The site on this target, a DUF1273 family protein from Hyphomicrobiales, posed a mixed chemical problem. A binder had to accommodate charged arginines, nonpolar side chains and exposed loop backbone on one surface. The effect of each sequence change was inferred from computed structures, and nothing was measured.

Target sequence: MSASLLFTGHMIDKPGRTTPRFPPELAQAGRKRIRAAISSYLKSGPESPVLGFASGARGGDILFHEECRAAGIATVIVLPFAPETFIRSSVELTGSDTGNWKRRFRRLWRSTPESMREVMDLPQDKEAYELCNQRLVARARAHGKVHLIALWDGKGGDGPGGTADMVANAGGTRDIFSPQSLKKRP

Starting minibinder: DDDDEEELKAFFKAMAKRLLKSGNPDQIKIYVAFFEHFRKNGINLKDMGLSDKQRAAIEELMKKYKK

Backbone model:
């Protein structure tokens, strides 16, 4: 039986966000924590093949795909709408984008086989992201036993396709940590 | 650029190591999908960071999968 490694989490904040969720200066700590979560999961001896599942937003999603690849784990990418639209809404940052998120997304997308990437062709609205999350859960459950990694502050997302909903409906095991938990890492 | 190529080489090498360790047919399908995608899009596979021994073993597995 196969195994699924599912990710959901916050995007890197736009500059000047009133209520910070995932500030850019925490990106490196986030990467290390996601790497540790993946490493810990792999030590548990999941059934082969392991596949990762996530969307492509700046911050958590991209970090997850990259760290899975570093461990030799292929990943499936699901987008709610066309890549060009998704880049503008969920990947690129204007101004001081020190993370090169647009370039990193395009590398992931172009290097992922067509059979492992999906564009849902939904209208660009708020429900599209929630439907994409539901699709990710469905794909992960169809592949194998699910382990969820979530970079999430524990607030909101109780409606269908929100983060709390994903946590409740993914099944299997989980590893959940907040951006706040990243600040005091030595 | 060079950083992108190095990351793809590292990924491909790590994926190959997992394949050689498991031998699982579904793992082979995943590897082949990436291999064919890189080839079709002109990505240079000769310098993917595999040793000669690893490359030969992978090529043998891929021949078996195609049959």
């Amino acid at each position: 039986m196969s195994a699924s490694l599912l990710f959901t989490g916050h995007m890197i904040d736009k500059p000047g966000r009133t209520t910070p969720r995932f500030p850019p200066e925490l990106a490196q700590a986030g990467r290390k924590r996601i790497r540790a979560a993946i490493s810990s999961y792999l030590k548990s001896g999941p059934e082969s093949p392991v596949l990762g599942f996530a969307s492509g937003a700046r911050g958590g999603d991209i970090l997850f795909h990259e760290e899975c690849r570093a461990a030799g784990i292929a990943t499936v990418i699901v987008l709610p709408f066309a890549p060009e639209t998704f880049i503008r809404s969920s990947v690129e940052l204007t101004g001081s984008d020190t993370g090169n998120w647009k370039r990193r997304f395009r590398r992931l997308w172009r290097s992922t086989p067509e059979s492992m990437r999906e564009v849902m062709d939904l209208p660009q609205d708020k429900e599209a992201y929630e439907l994409c999350n539901q699709r990710l859960v469905a794909r992960a459950r169809a592949h194998g036993k699910v382990h969820l990694i979530a970079l999430w502050d524990g607030k909101g997302g109780d409606g269908p396709g929100g983060t709390a909903d994903m946590v409740a409906n993914a099944g299997g095991t989980r590893d959940i940590f907040s951006p706040q938990s990243l600040k005091k890492r030595p | 650029d060079d950083d992108d190529e190095e990351e793809l080489k590292a990924f491909f090498k790590a994926m190959a190591k997992r394949l050689l360790k498991s031998g699982n047919p579904d793992q082979i399908k995943i590897y082949v999908a990436f291999f064919e995608h890189f080839r079709k899009n002109g990505i240079n596979l000769k310098d993917m960071g595999l040793s000669d021994k690893q490359r030969a073993a992978i090529e043998e597995l891929m021949k078996k999968y195609k049959k």

## Round 1

The binder was altered by Asp3Arg, Met15Leu and Phe34Asn. Asp3 had made no steady contact, Met15 had touched target Gly72, and Phe34 had covered target Ala74, Pro113 and Met116. The predicted grip loosened greatly. Asn34 kept only Pro113, Leu15 merely grazed the surface, and hydrogen bonds to target Ser48 vanished. Lost nonpolar coverage probably contributed.

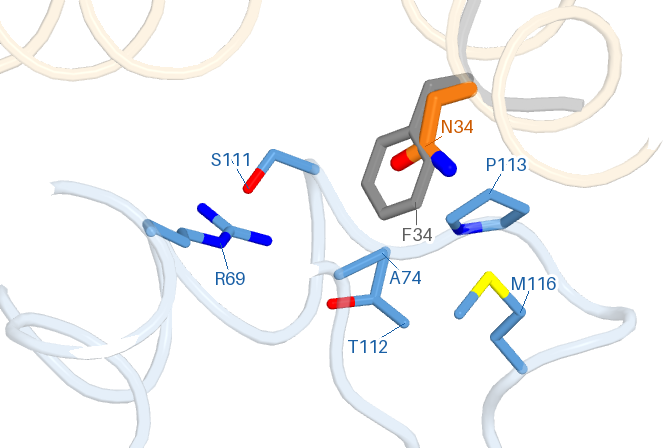
Phe34Asn near target Ala74, Pro113 and Met116, with the old side chain gray, the new one orange and target residues blue. The close-ups each come from a single predicted structure, whose polar contacts are dashed; the text follows the consensus of the predictions, so the two can differ.

## Round 2

Asp4Ser, Phe11Leu and Arg18Tyr came next. Asp4 had formed salt bridges with target Arg103 and Arg107, Phe11 had met target Arg69, Gly72 and Ala74, and Arg18 had lain against target Gly72 and Ile73. In silico, this looked like a large downgrade. Leu11 kept only Arg69 and Tyr18 only Gly72, while uncharged Ser4 lost the salt bridges, a plausible cost.

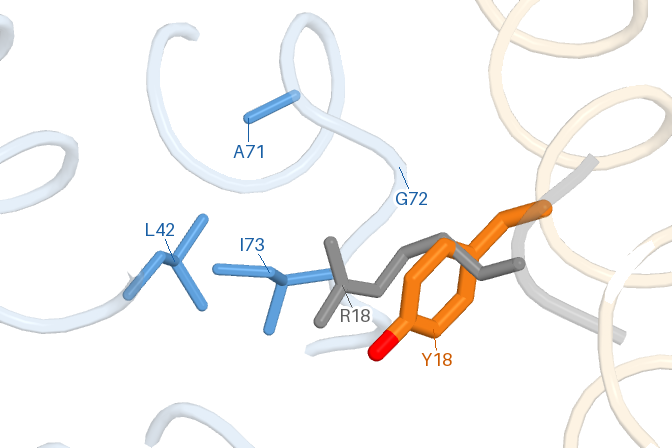
Arg18Tyr beside target Gly72 and Ile73.

## Round 3

Asp4Ile and Phe11Leu replaced the same arginine-pairing acid and aromatic ring. With both in place, predicted binding fell sharply. Ile4 touched target Arg107 without offsetting its charge, and Leu11 again reached only target Arg69. A large loss thus needed no mutation at position 18.

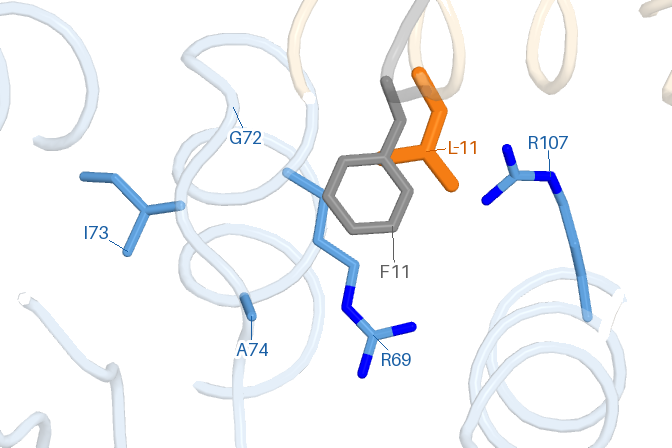
Phe11Leu near target Arg69, Gly72 and Ala74.

## Round 4

Asp3Gly and Leu8Ile changed a noncontacting acid and a leucine resting on target Ser111. The computed verdict was essentially no change. Ile8 met target Arg107 instead and Gly3 hardly reached the target, suggesting that neither original side chain was essential.

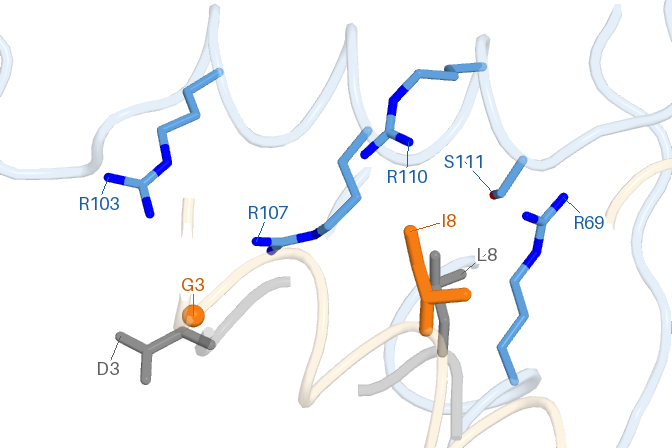
Leu8Ile and Asp3Gly near target Arg103, Arg107 and Ser111.

## Round 5

Asp4Asn and Leu8Val revisited the salt-bridging acid and the contact with target Ser111. Carrying them, the binder formed a weaker predicted interaction than the starting design. Val8 lost steady contact, and Asn4 offered only a hydrogen bond to target Arg107. A neutral amide probably substituted poorly for the charge, though Val8 may have shared the blame.

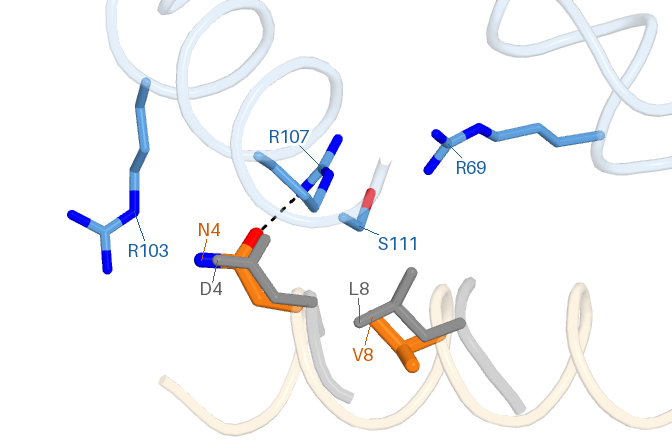
Asp4Asn and Leu8Val near target Arg103, Arg107 and Ser111.

## Round 6

The binder was altered by Asp26Glu and Ala33Leu, whose original residues touched target Pro49 and Pro113, respectively. Its predicted grip tightened, and both mutations were carried forward. Glu26 kept the same contact, while Leu33 extended to target Met116. That added nonpolar contact was the likelier cause, although neither mutation was tested alone.

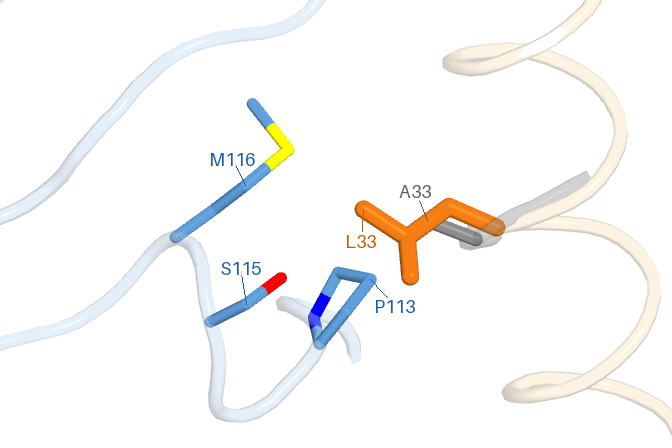
Ala33Leu beside target Pro113 and Met116.

## Round 7

Gln27Ala, Phe34Trp and Ala57Gly followed. Gln27 had hydrogen-bonded to target Ser48, Phe34 had covered target Ala74, Pro113 and Met116, and binder Ala57 had made no steady contact. The model indicated a downgrade from the best design so far. Trp34 added target Arg69 and Thr112, but Ala27 lost the hydrogen bond. Gly57 may have destabilized its helix; the contacts did not settle the cause.

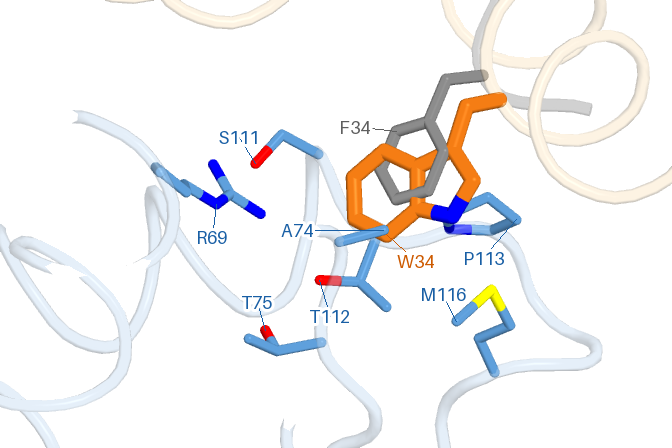
Phe34Trp among target Arg69, Ala74, Thr112, Pro113 and Met116.

## Round 8

Asp3Tyr and Phe11Glu replaced an acid skimming target Arg103 and the ring over target Arg69, Gly72 and Ala74. Predicted binding fell. Tyr3 reached target Arg110, and Glu11 formed a salt bridge with target Arg107, but binder Asp4 lost its own bridge to that arginine. The acids may simply have competed, while nonpolar coverage shrank.

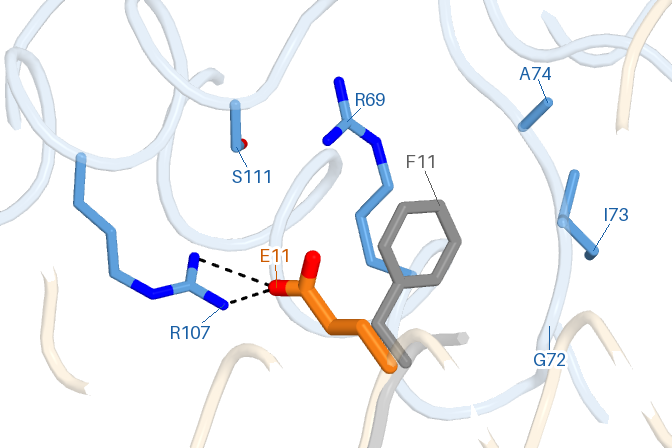
Phe11Glu near target Arg69 and Arg107.

## Round 9

Phe11Val, Met15Phe and Lys53Glu changed that same ring, the methionine on target Gly72, and a lysine with no steady contact. The computed verdict was little change. Val11 kept only target Arg69, while Phe15 spread from Arg69 across target Gly72, Ile73 and Ala74, perhaps making up for the removed ring.

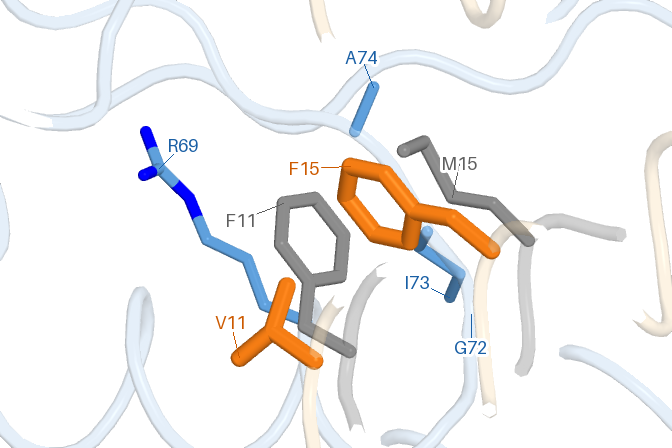
Met15Phe and Phe11Val beside target Arg69, Gly72, Ile73 and Ala74.

## Round 10

Phe11Thr and Phe34Tyr altered both rings touching target Ala74. This binder's predicted interaction was weaker than that of the best design so far. Tyr34 kept its contacts and hydrogen-bonded to the backbone of target Thr75. Thr11 held only target Arg69, and binder Glu7 lost its salt bridge to target Arg107. Either new hydroxyl may have been costly to bury.

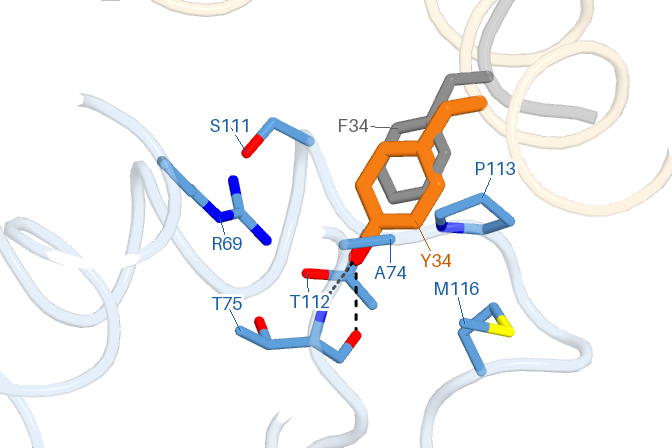
Phe34Tyr near target Ala74, Thr75, Pro113 and Met116.

## Round 11

The binder was altered by Ala10Thr, Phe11Val and Arg18Asn. Ala10 had made no steady contact, while Phe11 and Arg18 had both touched target Gly72. The predicted grip stayed about as it was. Thr10 reached target Ala70, Val11 retained target Arg69, and Asn18 hydrogen-bonded to the Gly72 backbone. Position 11 evidently did not require a ring.

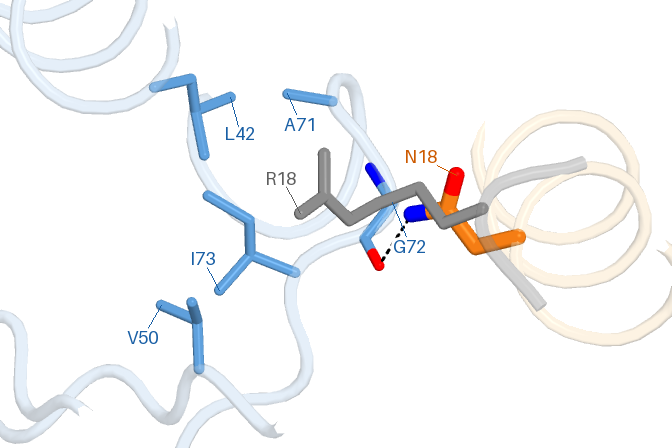
Arg18Asn beside target Ala71, Gly72 and Ile73.

## Round 12

Arg18Tyr and Leu33Ile replaced residues lying on target Gly72 and Ile73, and on target Pro113 and Met116, respectively. In silico, this looked like a downgrade. Tyr18 kept only Ile73, Ile33 kept only Pro113, and binder Asp1 lost its salt bridge to target Arg103. Isoleucine branches nearer the backbone, which may have put Met116 out of reach, though Tyr18 was also suspect.

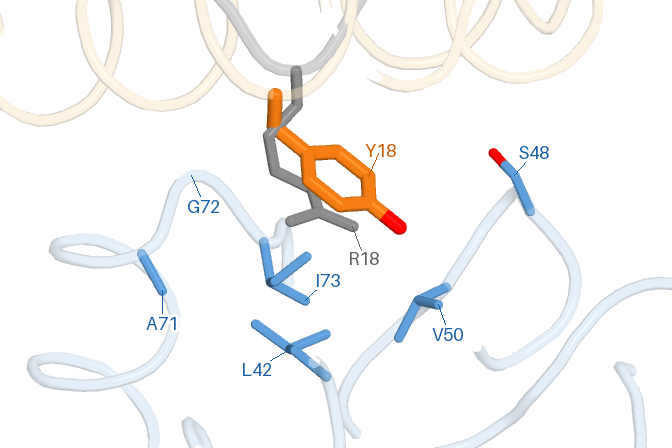
Arg18Tyr near target Gly72 and Ile73.

## Round 13

Phe11Val, Phe34Trp and Phe38Trp changed the rings on target Arg69, Gly72 and Ala74, on target Ala74, Pro113 and Met116, and on target Ser111, respectively. With these in place, predicted binding rose, and all were carried forward.

Trp34 added target Arg69 and Thr112, and Trp38 hydrogen-bonded to the Ser111 backbone, which phenylalanine's ring cannot do. Val11 kept Arg69, while binder Met15 gained Arg69 and Ala74. The small valine may have made room for its neighbors. Since Trp34 had also appeared in the setback of round 7, credit belonged to the combination.

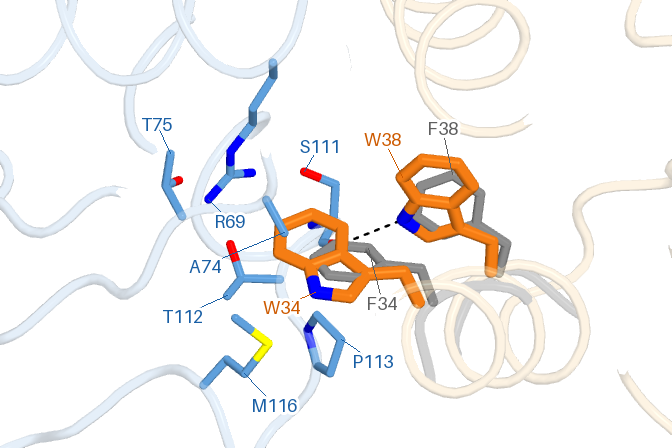
Phe34Trp and Phe38Trp near target Arg69, Ala74, Ser111 and Pro113.

## Round 14

Arg18Leu and His37Phe replaced side chains hydrogen-bonded to the target backbone, Arg18 at Ala71 and His37 at Arg110 and Thr112. The computed verdict was no real change. Those bonds disappeared, but Leu18 touched target Gly72 and Phe37 still covered target Ser111, Thr112 and Pro113. Shape perhaps mattered more here than hydrogen bonding.

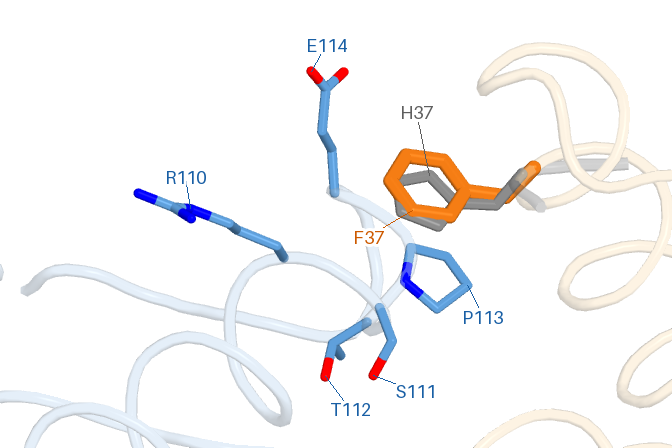
His37Phe beside target Arg110, Ser111, Thr112 and Pro113.

## Round 15

Glu7Val and Met15Phe changed residues resting on target Arg107 and on target Arg69, Gly72 and Ala74, respectively. The predicted interaction roughly matched that of the best design so far. Val7 kept Arg107, and Phe15 gained target Ile73 as binder Arg18 lost it, apparently an even trade.

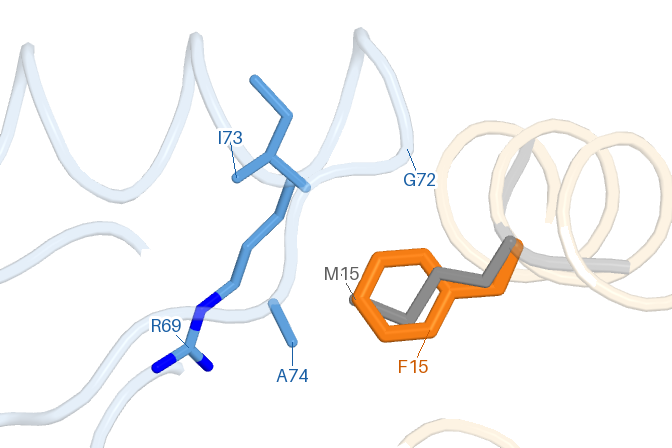
Met15Phe against target Arg69, Gly72, Ile73 and Ala74.

## Round 16

The binder was altered by Glu7Val and Met15Phe again, plus Arg18Asn, which removed the arginine bonded to the backbone of target Ala71. Its predicted grip was about unchanged. Asn18 bonded to the backbone of target Gly72 instead. Comparison with round 15 isolated Arg18Asn as roughly neutral in this setting.

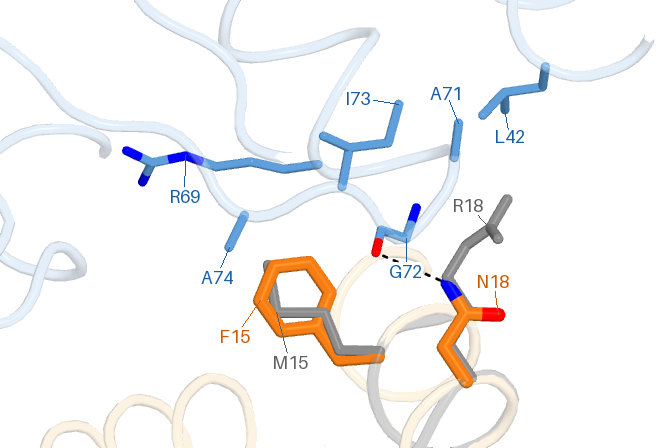
Met15Phe and Arg18Asn near target Ala71, Gly72 and Ile73.

## Round 17

Trp34Glu and His37Ile replaced the rings that together covered target Thr112 and Pro113. In silico, this looked like a severe downgrade. The model could not place the binder reliably, so no new contacts could be read. Putting a charge on a largely nonpolar patch was a likely cause, but Ile37 may have contributed.

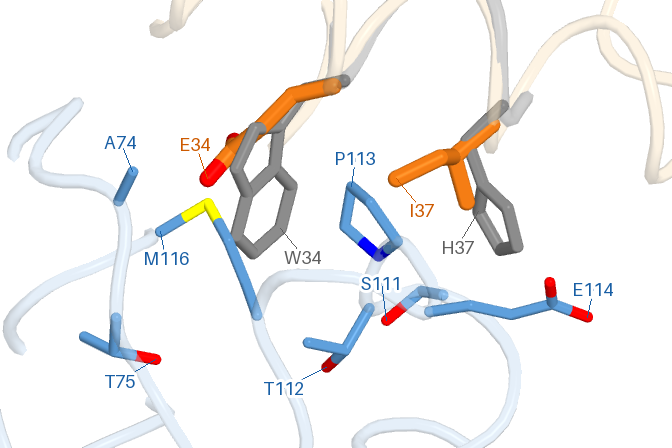
Trp34Glu and His37Ile, laid onto the earlier design's pose, near target Thr112, Pro113 and Met116.

## Round 18

Glu7Val, Ala10Thr and Gln27Ala changed a residue on target Arg107, one without steady contact, and one now touching only target Pro49. Predicted binding stayed about level. Val7 and Ala27 kept those contacts and Thr10 gained none, suggesting tolerant positions.

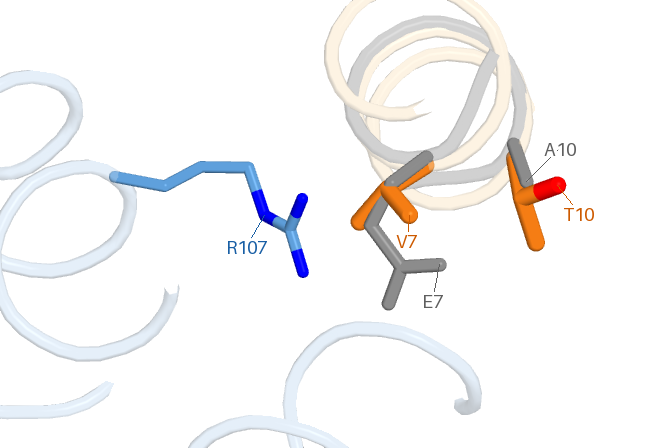
Glu7Val and Ala10Thr with target Arg107.

## What the predictions favored

The best design overall came from round 13 and carried Phe11Val, Asp26Glu, Ala33Leu, Phe34Trp and Phe38Trp. Its interface was modelled confidently, with better predicted binding than the start.

Final minibinder: DDDDEEELKAVFKAMAKRLLKSGNPEQIKIYVLWFEHWRKNGINLKDMGLSDKQRAAIEELMKKYKK

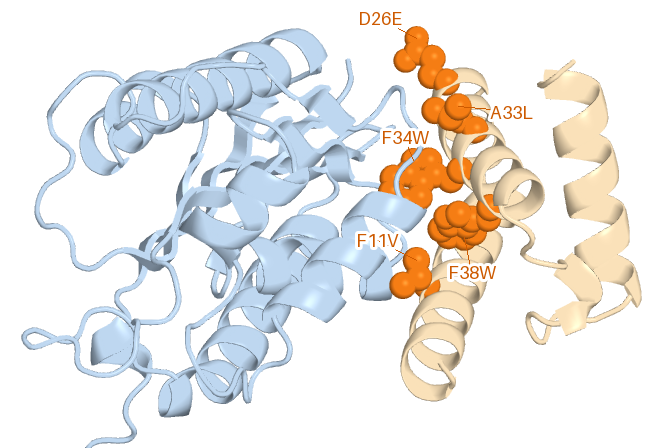
The final complex, with the target pale blue, the binder pale orange and side chains that differ from the start as orange spheres.

The predictions favored a large aromatic at binder position 34, over target Ala74, Pro113 and Met116, with leucine at 33 also reaching Met116. Trp34 did best alongside Val11 and Trp38, the latter bonding to the backbone of target Ser111. They also favored keeping Asp4 against target Arg103 and Arg107, since every variant that replaced it fared worse.

Position 37 accepted histidine or phenylalanine over target Pro113, and position 15 accepted methionine or phenylalanine over target Gly72. Positions 7, 10 and 27 tolerated the substitutions tried in the final background, as did 18 with asparagine or leucine.

The choices to avoid, each seen only alongside other mutations, were an uncharged residue at 4; leucine, glutamate or threonine at 11; tyrosine at 18; isoleucine at 33; and tyrosine or, especially, asparagine or glutamate at 34.